Q: What is the target?

A: It is a glutaredoxin domain-containing protein from an unclassified member of the Caudoviricetes, the tailed phages.

Q: Here is the target sequence, which may be just one domain: MSSEQFFIVYTKPKCPYCTLAVDLLNEHGKIFDVVDLLQDQKSMSYIKGRGCTTVPQVFTATQVGRHLQRKELIGGHADLVKYFKKKN

And here is the starting minibinder, 92 residues long: SPEDEAIILKLLRLFVKAIWLYQAGAISLNSVNISVKSHVRVMARKNAIVRRNKKRIIRAYNRFDNIVKERGIDLDKLSPKELEALEKEAMQ

Modelled complex:
Amino acid sequence: MSSEQFFIVYTKPKCPYCTLAVDLLNEHGKIFDVVDLLQDQKSMSYIKGRGCTTVPQVFTATQVGRHLQRKELIGGHADLVKYFKKKN
Amino acid sequence: SPEDEAIILKLLRLFVKAIWLYQAGAISLNSVNISVKSHVRVMARKNAIVRRNKKRIIRAYNRFDNIVKERGIDLDKLSPKELEALEKEAMQ
Repeated sequence: MSSEQFFIVYTKPKCPYCTLAVDLLNEHGKIFDVVDLLQDQKSMSYIKGRGCTTVPQVFTATQVGRHLQRKELIGGHADLVKYFKKKN
Repeated sequence: SPEDEAIILKLLRLFVKAIWLYQAGAISLNSVNISVKSHVRVMARKNAIVRRNKKRIIRAYNRFDNIVKERGIDLDKLSPKELEALEKEAMQ
């Protein structure tokens, strides 16, 4: 339960690479939360504060109680591709 | 066939886990819906069993979701046997 690897994907509307990132997570049977930055000002502020200027931004995540907590920044779609290639 | 049933159940269990996270407040309902629709779509491109069973997979998910909503089920309170019984019911 709490040991499974979850993900959070930060997105904006009309984002082809966001769609590709979500599809890649689904190809690997992963469960994730999708956050639209235009509808979540706290998330937008956090992402900007991290110095991230593009979407998608993908994090690994873990369940902590009733929350999905960000763990490590993977990056964009290309970084997610690399992440799954390194899974050894 | 037994192979078809196994794949349908595997996907249903993945979606059940997504519902569980939603009930816990960890992910949004929109994220559950995206996971279900995108996963079936993506898998159907690569897997003939999923492709020929798309309707059954979606039906099983919808039946499970309706059972949970109609009966007011908190997935955290189910035993493994109770959960398995609901999954089997949804598959019918």

Where is the site?

A: It spans a helical stretch of the target from Val22 to Glu27, strand residues including Phe6, Ile31 to Val34, Gln63, His67 and Leu68, and nearby loops. All structures and binding changes here are computed predictions, not measurements. Each variant is compared with its parent, the best design so far, and only an improvement is carried forward.

Q: Is the A24E variant a stronger binder?

A: No, it is predicted to be weaker. This adds a negative charge to the binder's first helix, but neither design docks convincingly, so contacts cannot explain the result.

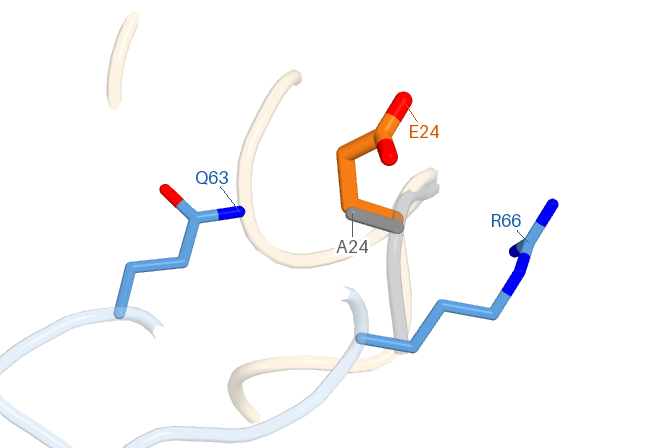
A24E near target Gln63 and Arg66, with the old side chain gray, the new one orange and target residues blue. Here and below, any dashes link polar atoms that lie close in one sampled model; the text follows the consensus of the predictions, so the two can differ.

Q: Is the V42D variant a weaker or stronger partner for the target?

A: Weaker, the prediction suggests. A hydrophobic side chain in the second helix becomes acidic, again with no reliable complex to interpret.

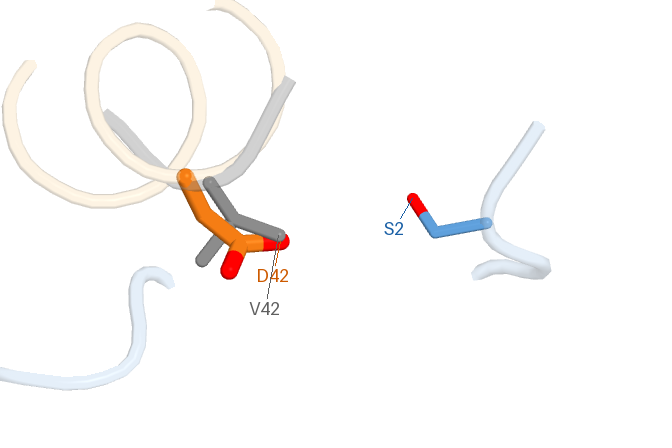
V42D with target Ser2, the old binder overlaid on the new pose.

Q: Suppose S35N were present. Would this become a poorer binder?

A: No, a better one, as modelled. The binder now has a defined placement: Asn35, in its second helix, rests against target Ile31 and Phe32 and hydrogen bonds to the Phe32 backbone. The longer amide plausibly reaches a strand edge that serine cannot. This becomes the parent.

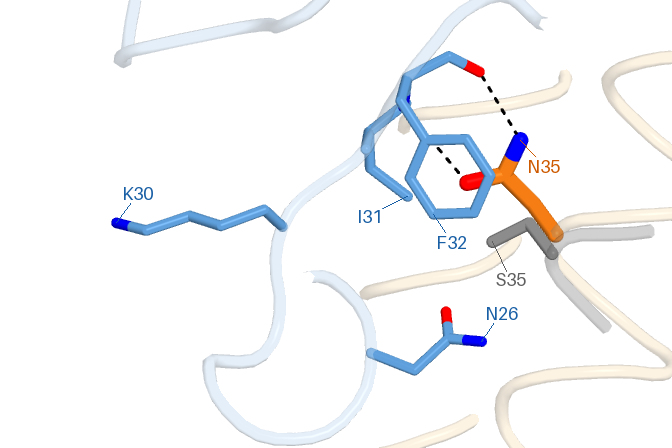
S35N with target Asn26, Lys30, Ile31 and Phe32.

Q: If L21M, S31V and N35Y went in, would the complex be more or less stable?

A: Far less stable, by prediction, with no dependable placement. In the parent, binder Leu21 contacts target Phe6 and Gln63, while binder Ser31 hydrogen bonds to target Asp33 and the Val34 backbone. Valine lacks that hydroxyl and tyrosine removes the binder's Asn35 amide, though no single substitution can be blamed.

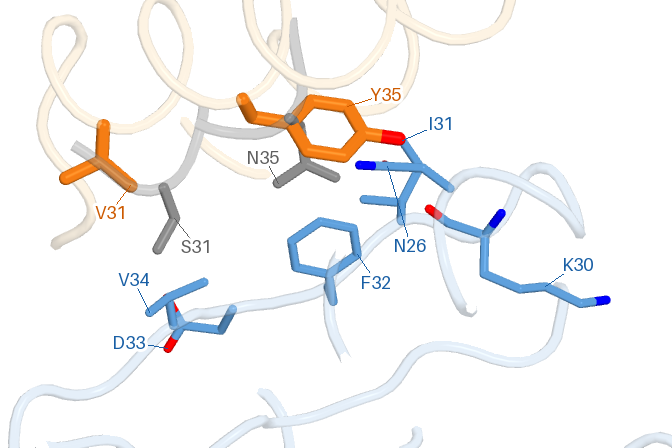
N35Y and S31V overlaid on the parent's pose, near target Phe32, Asp33 and Val34.

Q: Which direction does the affinity move with A26H?

A: Sharply downward, in the prediction. Ala26, in the loop between the binder's first two helices, nestles against target His67 and Leu68. With histidine the docking becomes uncertain, perhaps because the ring needs too much room.

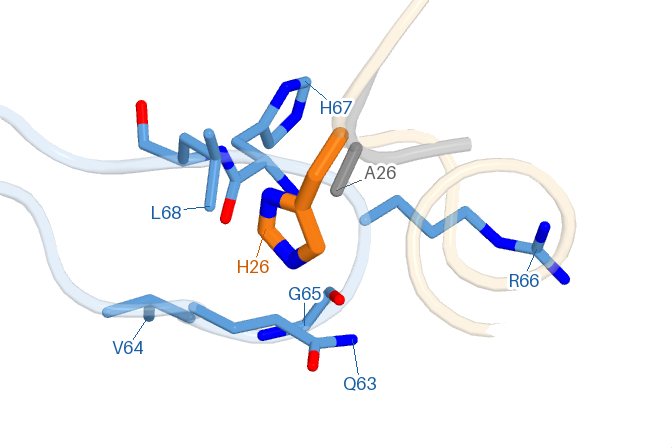
A26H overlaid on the parent's pose, beside target Gln63 through Leu68.

Q: Is the K46R variant a stronger binder?

A: No, it is expected to bind about as well, so the parent stays. Lys46, in the binder's second helix, forms a salt bridge with target Glu27, which arginine only grazes. That bridge seems to contribute little.

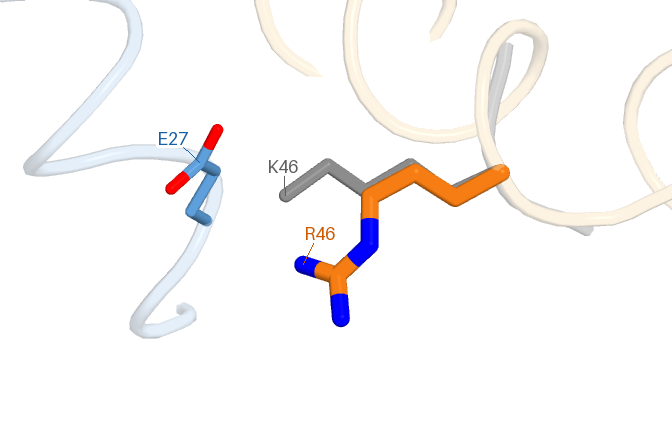
K46R beside target Glu27.

Q: Is the variant with A26V, I34Y and N35M a weaker or stronger partner?

A: Weaker, as computed, and its placement is unclear. The parent's Ile34, in the second helix, lies against target Phe32 and Val34. Added bulk there or in the loop could interfere, as could losing the hydrogen bond from binder Asn35.

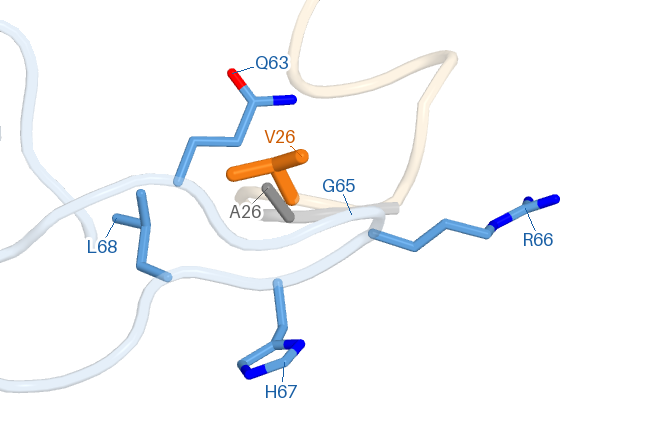
A26V with target Gln63, Arg66, His67 and Leu68.

Q: Suppose L21M, G25N and I34F were present. Would the binder be poorer?

A: Yes, it is predicted to be much poorer, with no trustworthy docking. Binder Leu21 and Ile34 give way to differently shaped hydrophobes, and loop residue Gly25, which only brushes target Arg66, to a less flexible one. Any of these might spoil the fit.

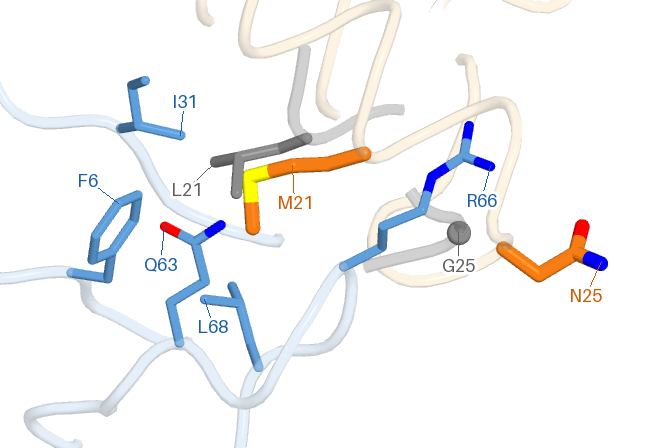
L21M and G25N with target Phe6, Ile31, Gln63, Arg66 and Leu68.

Q: If S31N went in, would the complex be more or less stable?

A: Less stable, as modelled, and no longer clearly defined. Ser31, early in the binder's second helix, hydrogen bonds to both target Asp33 and the Val34 backbone. Asparagine is also polar, so serine's short reach probably matters.

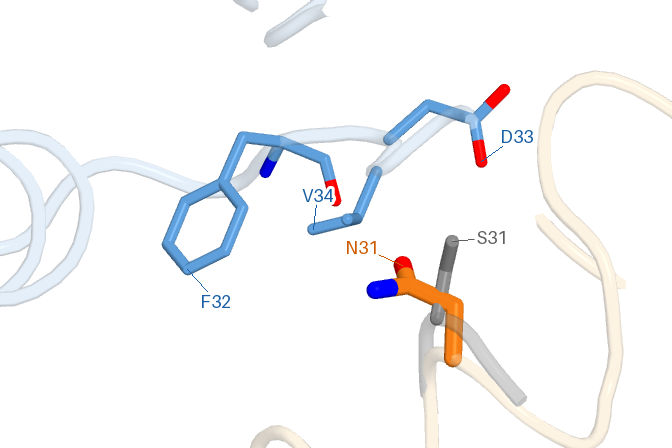
S31N overlaid on the parent's pose, with target Phe32, Asp33 and Val34.

Q: Which way does the affinity move with L14Y and S38T?

A: Strongly upward, by prediction. In the binder's first helix, Leu14 touches target Gly29 and Ile31. Tyrosine keeps both, reaches target Lys30, and hydrogen bonds to its backbone and to target Asn26. In the second helix, binder Ser38 hardly reaches target Val22 and Asn26, whereas threonine, with its extra methyl, sits against the valine and hydrogen bonds to the asparagine. Either or both may drive the gain, and both enter the parent.

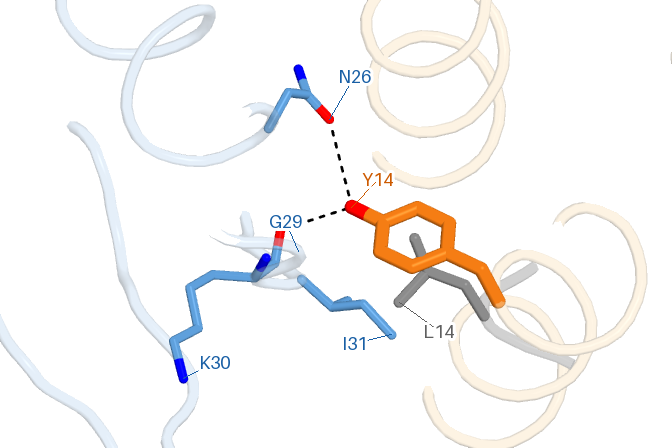
L14Y with target Asn26, Gly29, Lys30 and Ile31.

Q: Is the variant with A26V, N35M and T38N a stronger binder?

A: No, it is computed to be weaker. Binder Val26 trades target His67 for Arg66, binder Met35 cannot donate a hydrogen bond to target Phe32, and binder Asn38 only skims the target helix. New polar contacts elsewhere apparently do not compensate.

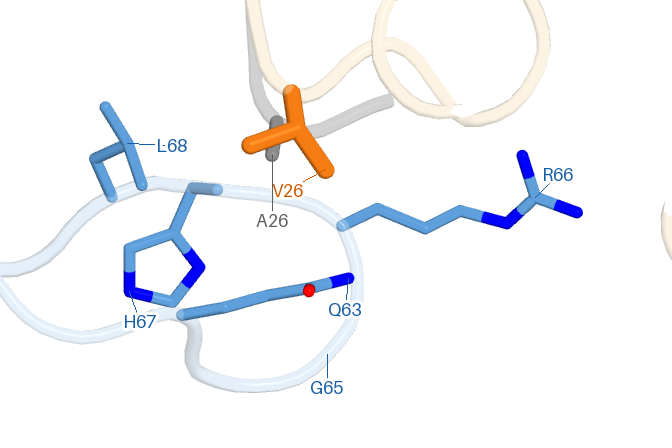
A26V among target Gln63, Gly65, Arg66, His67 and Leu68.

Q: Is the variant with I7V, A24L and V40I a weaker or stronger partner?

A: Stronger, the prediction suggests, and all three join the parent. Binder Ala24 makes a backbone hydrogen bond to target Arg66; leucine instead lays its larger side chain against target Gln63 and Arg66. Binder positions 7 and 40 make no lasting target contact before or after, so Leu24 is the likeliest contributor, although it is not tested alone.

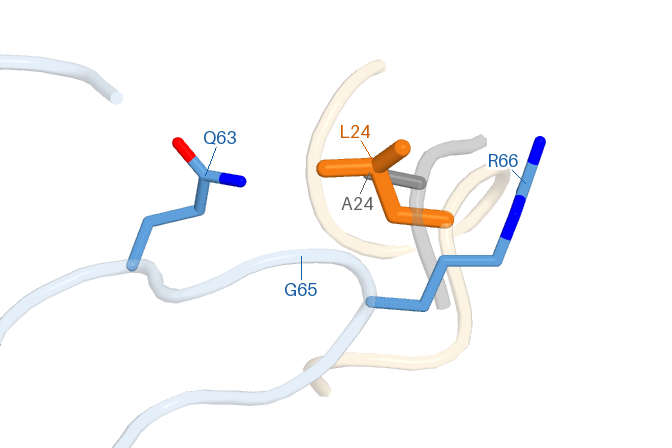
A24L with target Gln63, Gly65 and Arg66.

Q: Suppose A26N, N35E and K46G were present. Would the binder be poorer?

A: Yes, far poorer as modelled, with no settled placement. Asparagine may crowd the loop against target His67 and Leu68, glutamate cannot donate a hydrogen bond to the target's Phe32 backbone, and glycine tends to weaken helices. Their effects cannot be separated.

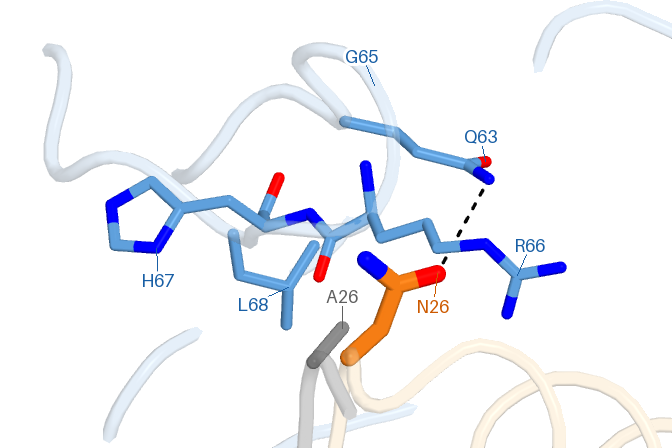
A26N with target Gln63, Arg66, His67 and Leu68.

Q: If L21T, A26H and H39Y went in, would the complex be more or less stable?

A: Much less stable, by prediction. Binder Thr21 trades target Gln63 for Ile31, and binder His26 trades target His67 for Gln63. In the second helix, binder Tyr39 still touches target Asn26 but lacks histidine's side-chain hydrogen bond to it. Binder Trp20 and Leu24 also leave target Gln63, suggesting a poorly seated first helix.

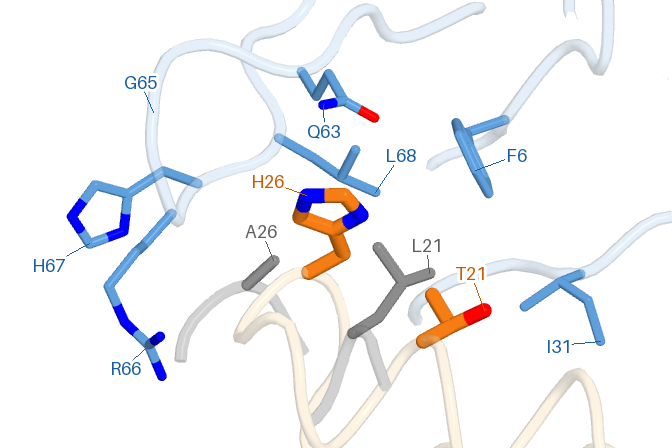
A26H and L21T with target Phe6, Ile31, Gln63, His67 and Leu68.

Q: Which direction does the affinity move with K17Q and T38A?

A: Steeply downward, as computed. Lys17, in the binder's first helix, forms a salt bridge with target Glu4 and lies along target Phe6 and Ile31; neutral glutamine keeps only Ile31. Alanine gives up threonine's close fit with target Val22 and hydrogen bond to Asn26. Both losses may count.

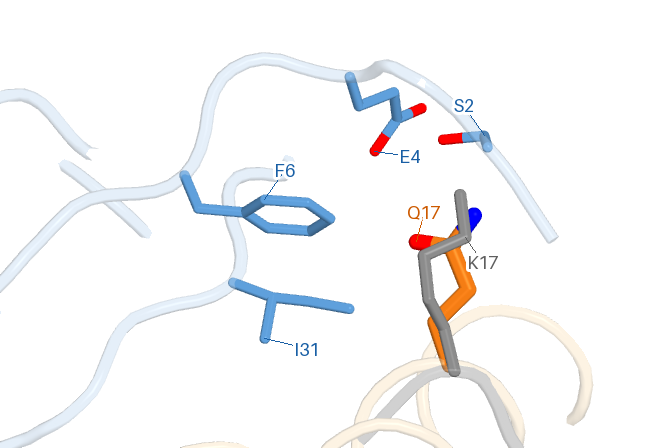
K17Q with target Ser2, Glu4, Phe6 and Ile31.

Q: Is the variant with Y14L and N35M a stronger binder?

A: No, it is predicted to be weaker. In this parent, binder Tyr14 touches only target Gly29, and leucine keeps that and adds target Ile31. Methionine loses the hydrogen bond to target Phe32, and binder Thr38 loses its own to target Asn26. Those bonds may explain the drop, but neither substitution is isolated.

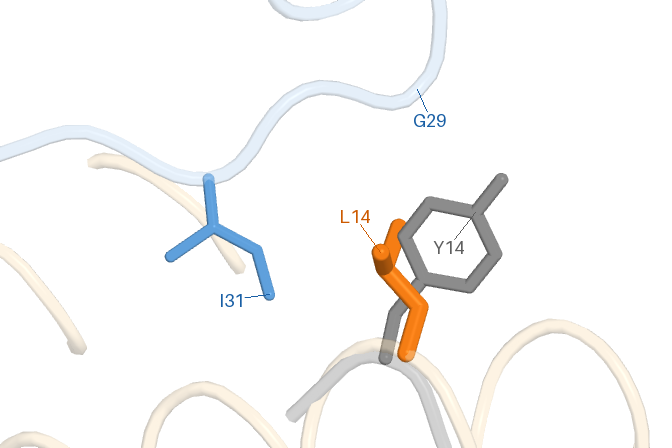
Y14L with target Gly29 and Ile31.

Q: Is the K17H variant a weaker or stronger partner?

A: Weaker, it appears from the prediction. Like glutamine, histidine retains target Ile31 but loses Phe6 and the Glu4 salt bridge. The position seems to need lysine's length and positive charge.

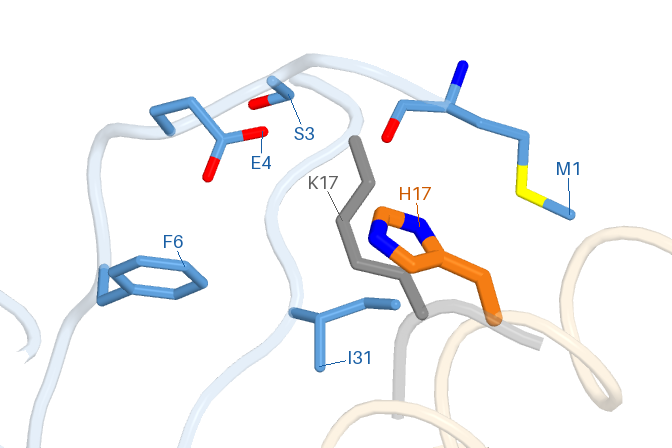
K17H with target Glu4, Phe6 and Ile31.

Q: Suppose W20K were present. Would the binder be poorer?

A: Yes, it is expected to be. Trp20, in the binder's first helix, leans on target Gln63, while lysine finds no consistent partner. Binder Lys17 also leaves target Phe6, and binder Leu24 leaves target Gln63, so the broad ring may support its neighbors.

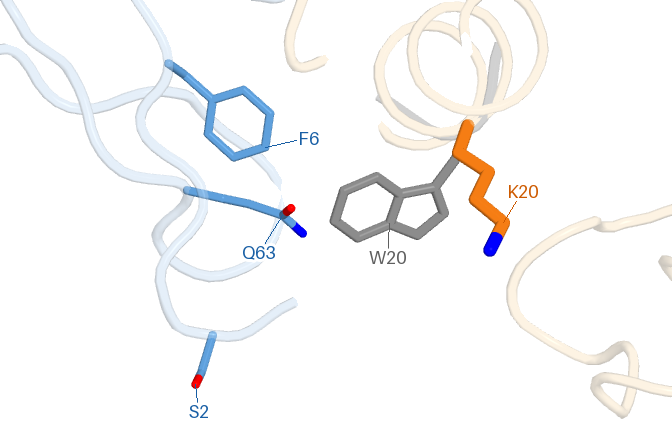
W20K with target Ser2, Phe6 and Gln63.

Q: If I27K and T38L went in, would the complex be more or less stable?

A: Far less stable as modelled, without a credible docking. In the parent's loop, Ile27 contacts target Asp33 and Leu68, a fit that flexible, charged lysine may not reproduce. Leucine is bulkier than threonine and has no hydroxyl for target Asn26. Either could be responsible.

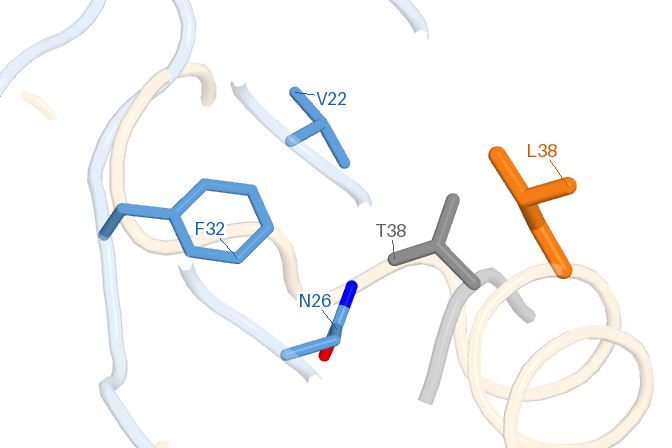
T38L overlaid on the parent's pose, with target Val22, Asn26 and Phe32.

Q: Which design is best overall?

A: The one carrying I7V, L14Y, A24L, S35N, S38T and V40I. It has a confidently modelled interface and is predicted to bind far better than the start.

Its sequence is: SPEDEAVILKLLRYFVKAIWLYQLGAISLNSVNINVKTHIRVMARKNAIVRRNKKRIIRAYNRFDNIVKERGIDLDKLSPKELEALEKEAMQ

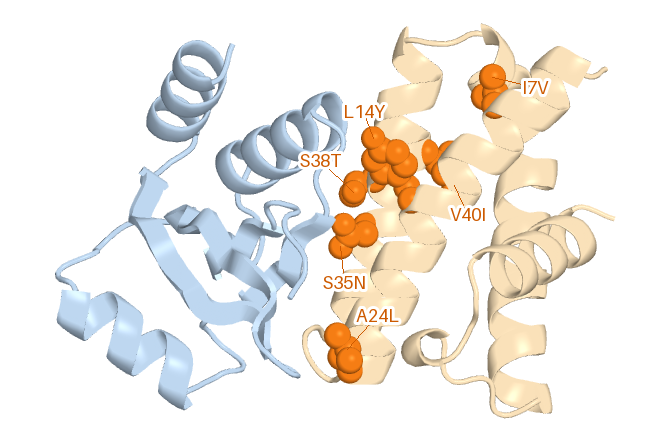
The final complex, with the target pale blue, the binder pale orange and side chains that differ from the start as orange spheres.

Q: What does this target want from a binder?

A: On the binder's second helix, the predictions favor compact hydrogen bonders: Ser31 and Asn35 for the target's Phe32 to Val34 strand, and Thr38 and His39 for target Asn26. Binder Ile34 and Val42 supply hydrophobic packing, and binder Arg41 and Arg45 pair with target Asp23, though neither arginine is varied.

On the first helix, they favor a long cation at 17 for target Glu4, a broad ring at 20, and leucines at 21 and 24 for the patch of target Phe6, Gln63 and Arg66. Binder Tyr14 belongs to a favored pair with Thr38, its own share unknown. In the binder's loop, they favor small Ala26 and hydrophobic Ile27 against target Leu68.

They disfavor enlarging binder positions 26 or 31, removing the charge at 17 or the ring at 20, and giving up the hydrogen bonds at 35 and 38, though that last lesson rests mainly on combined substitutions.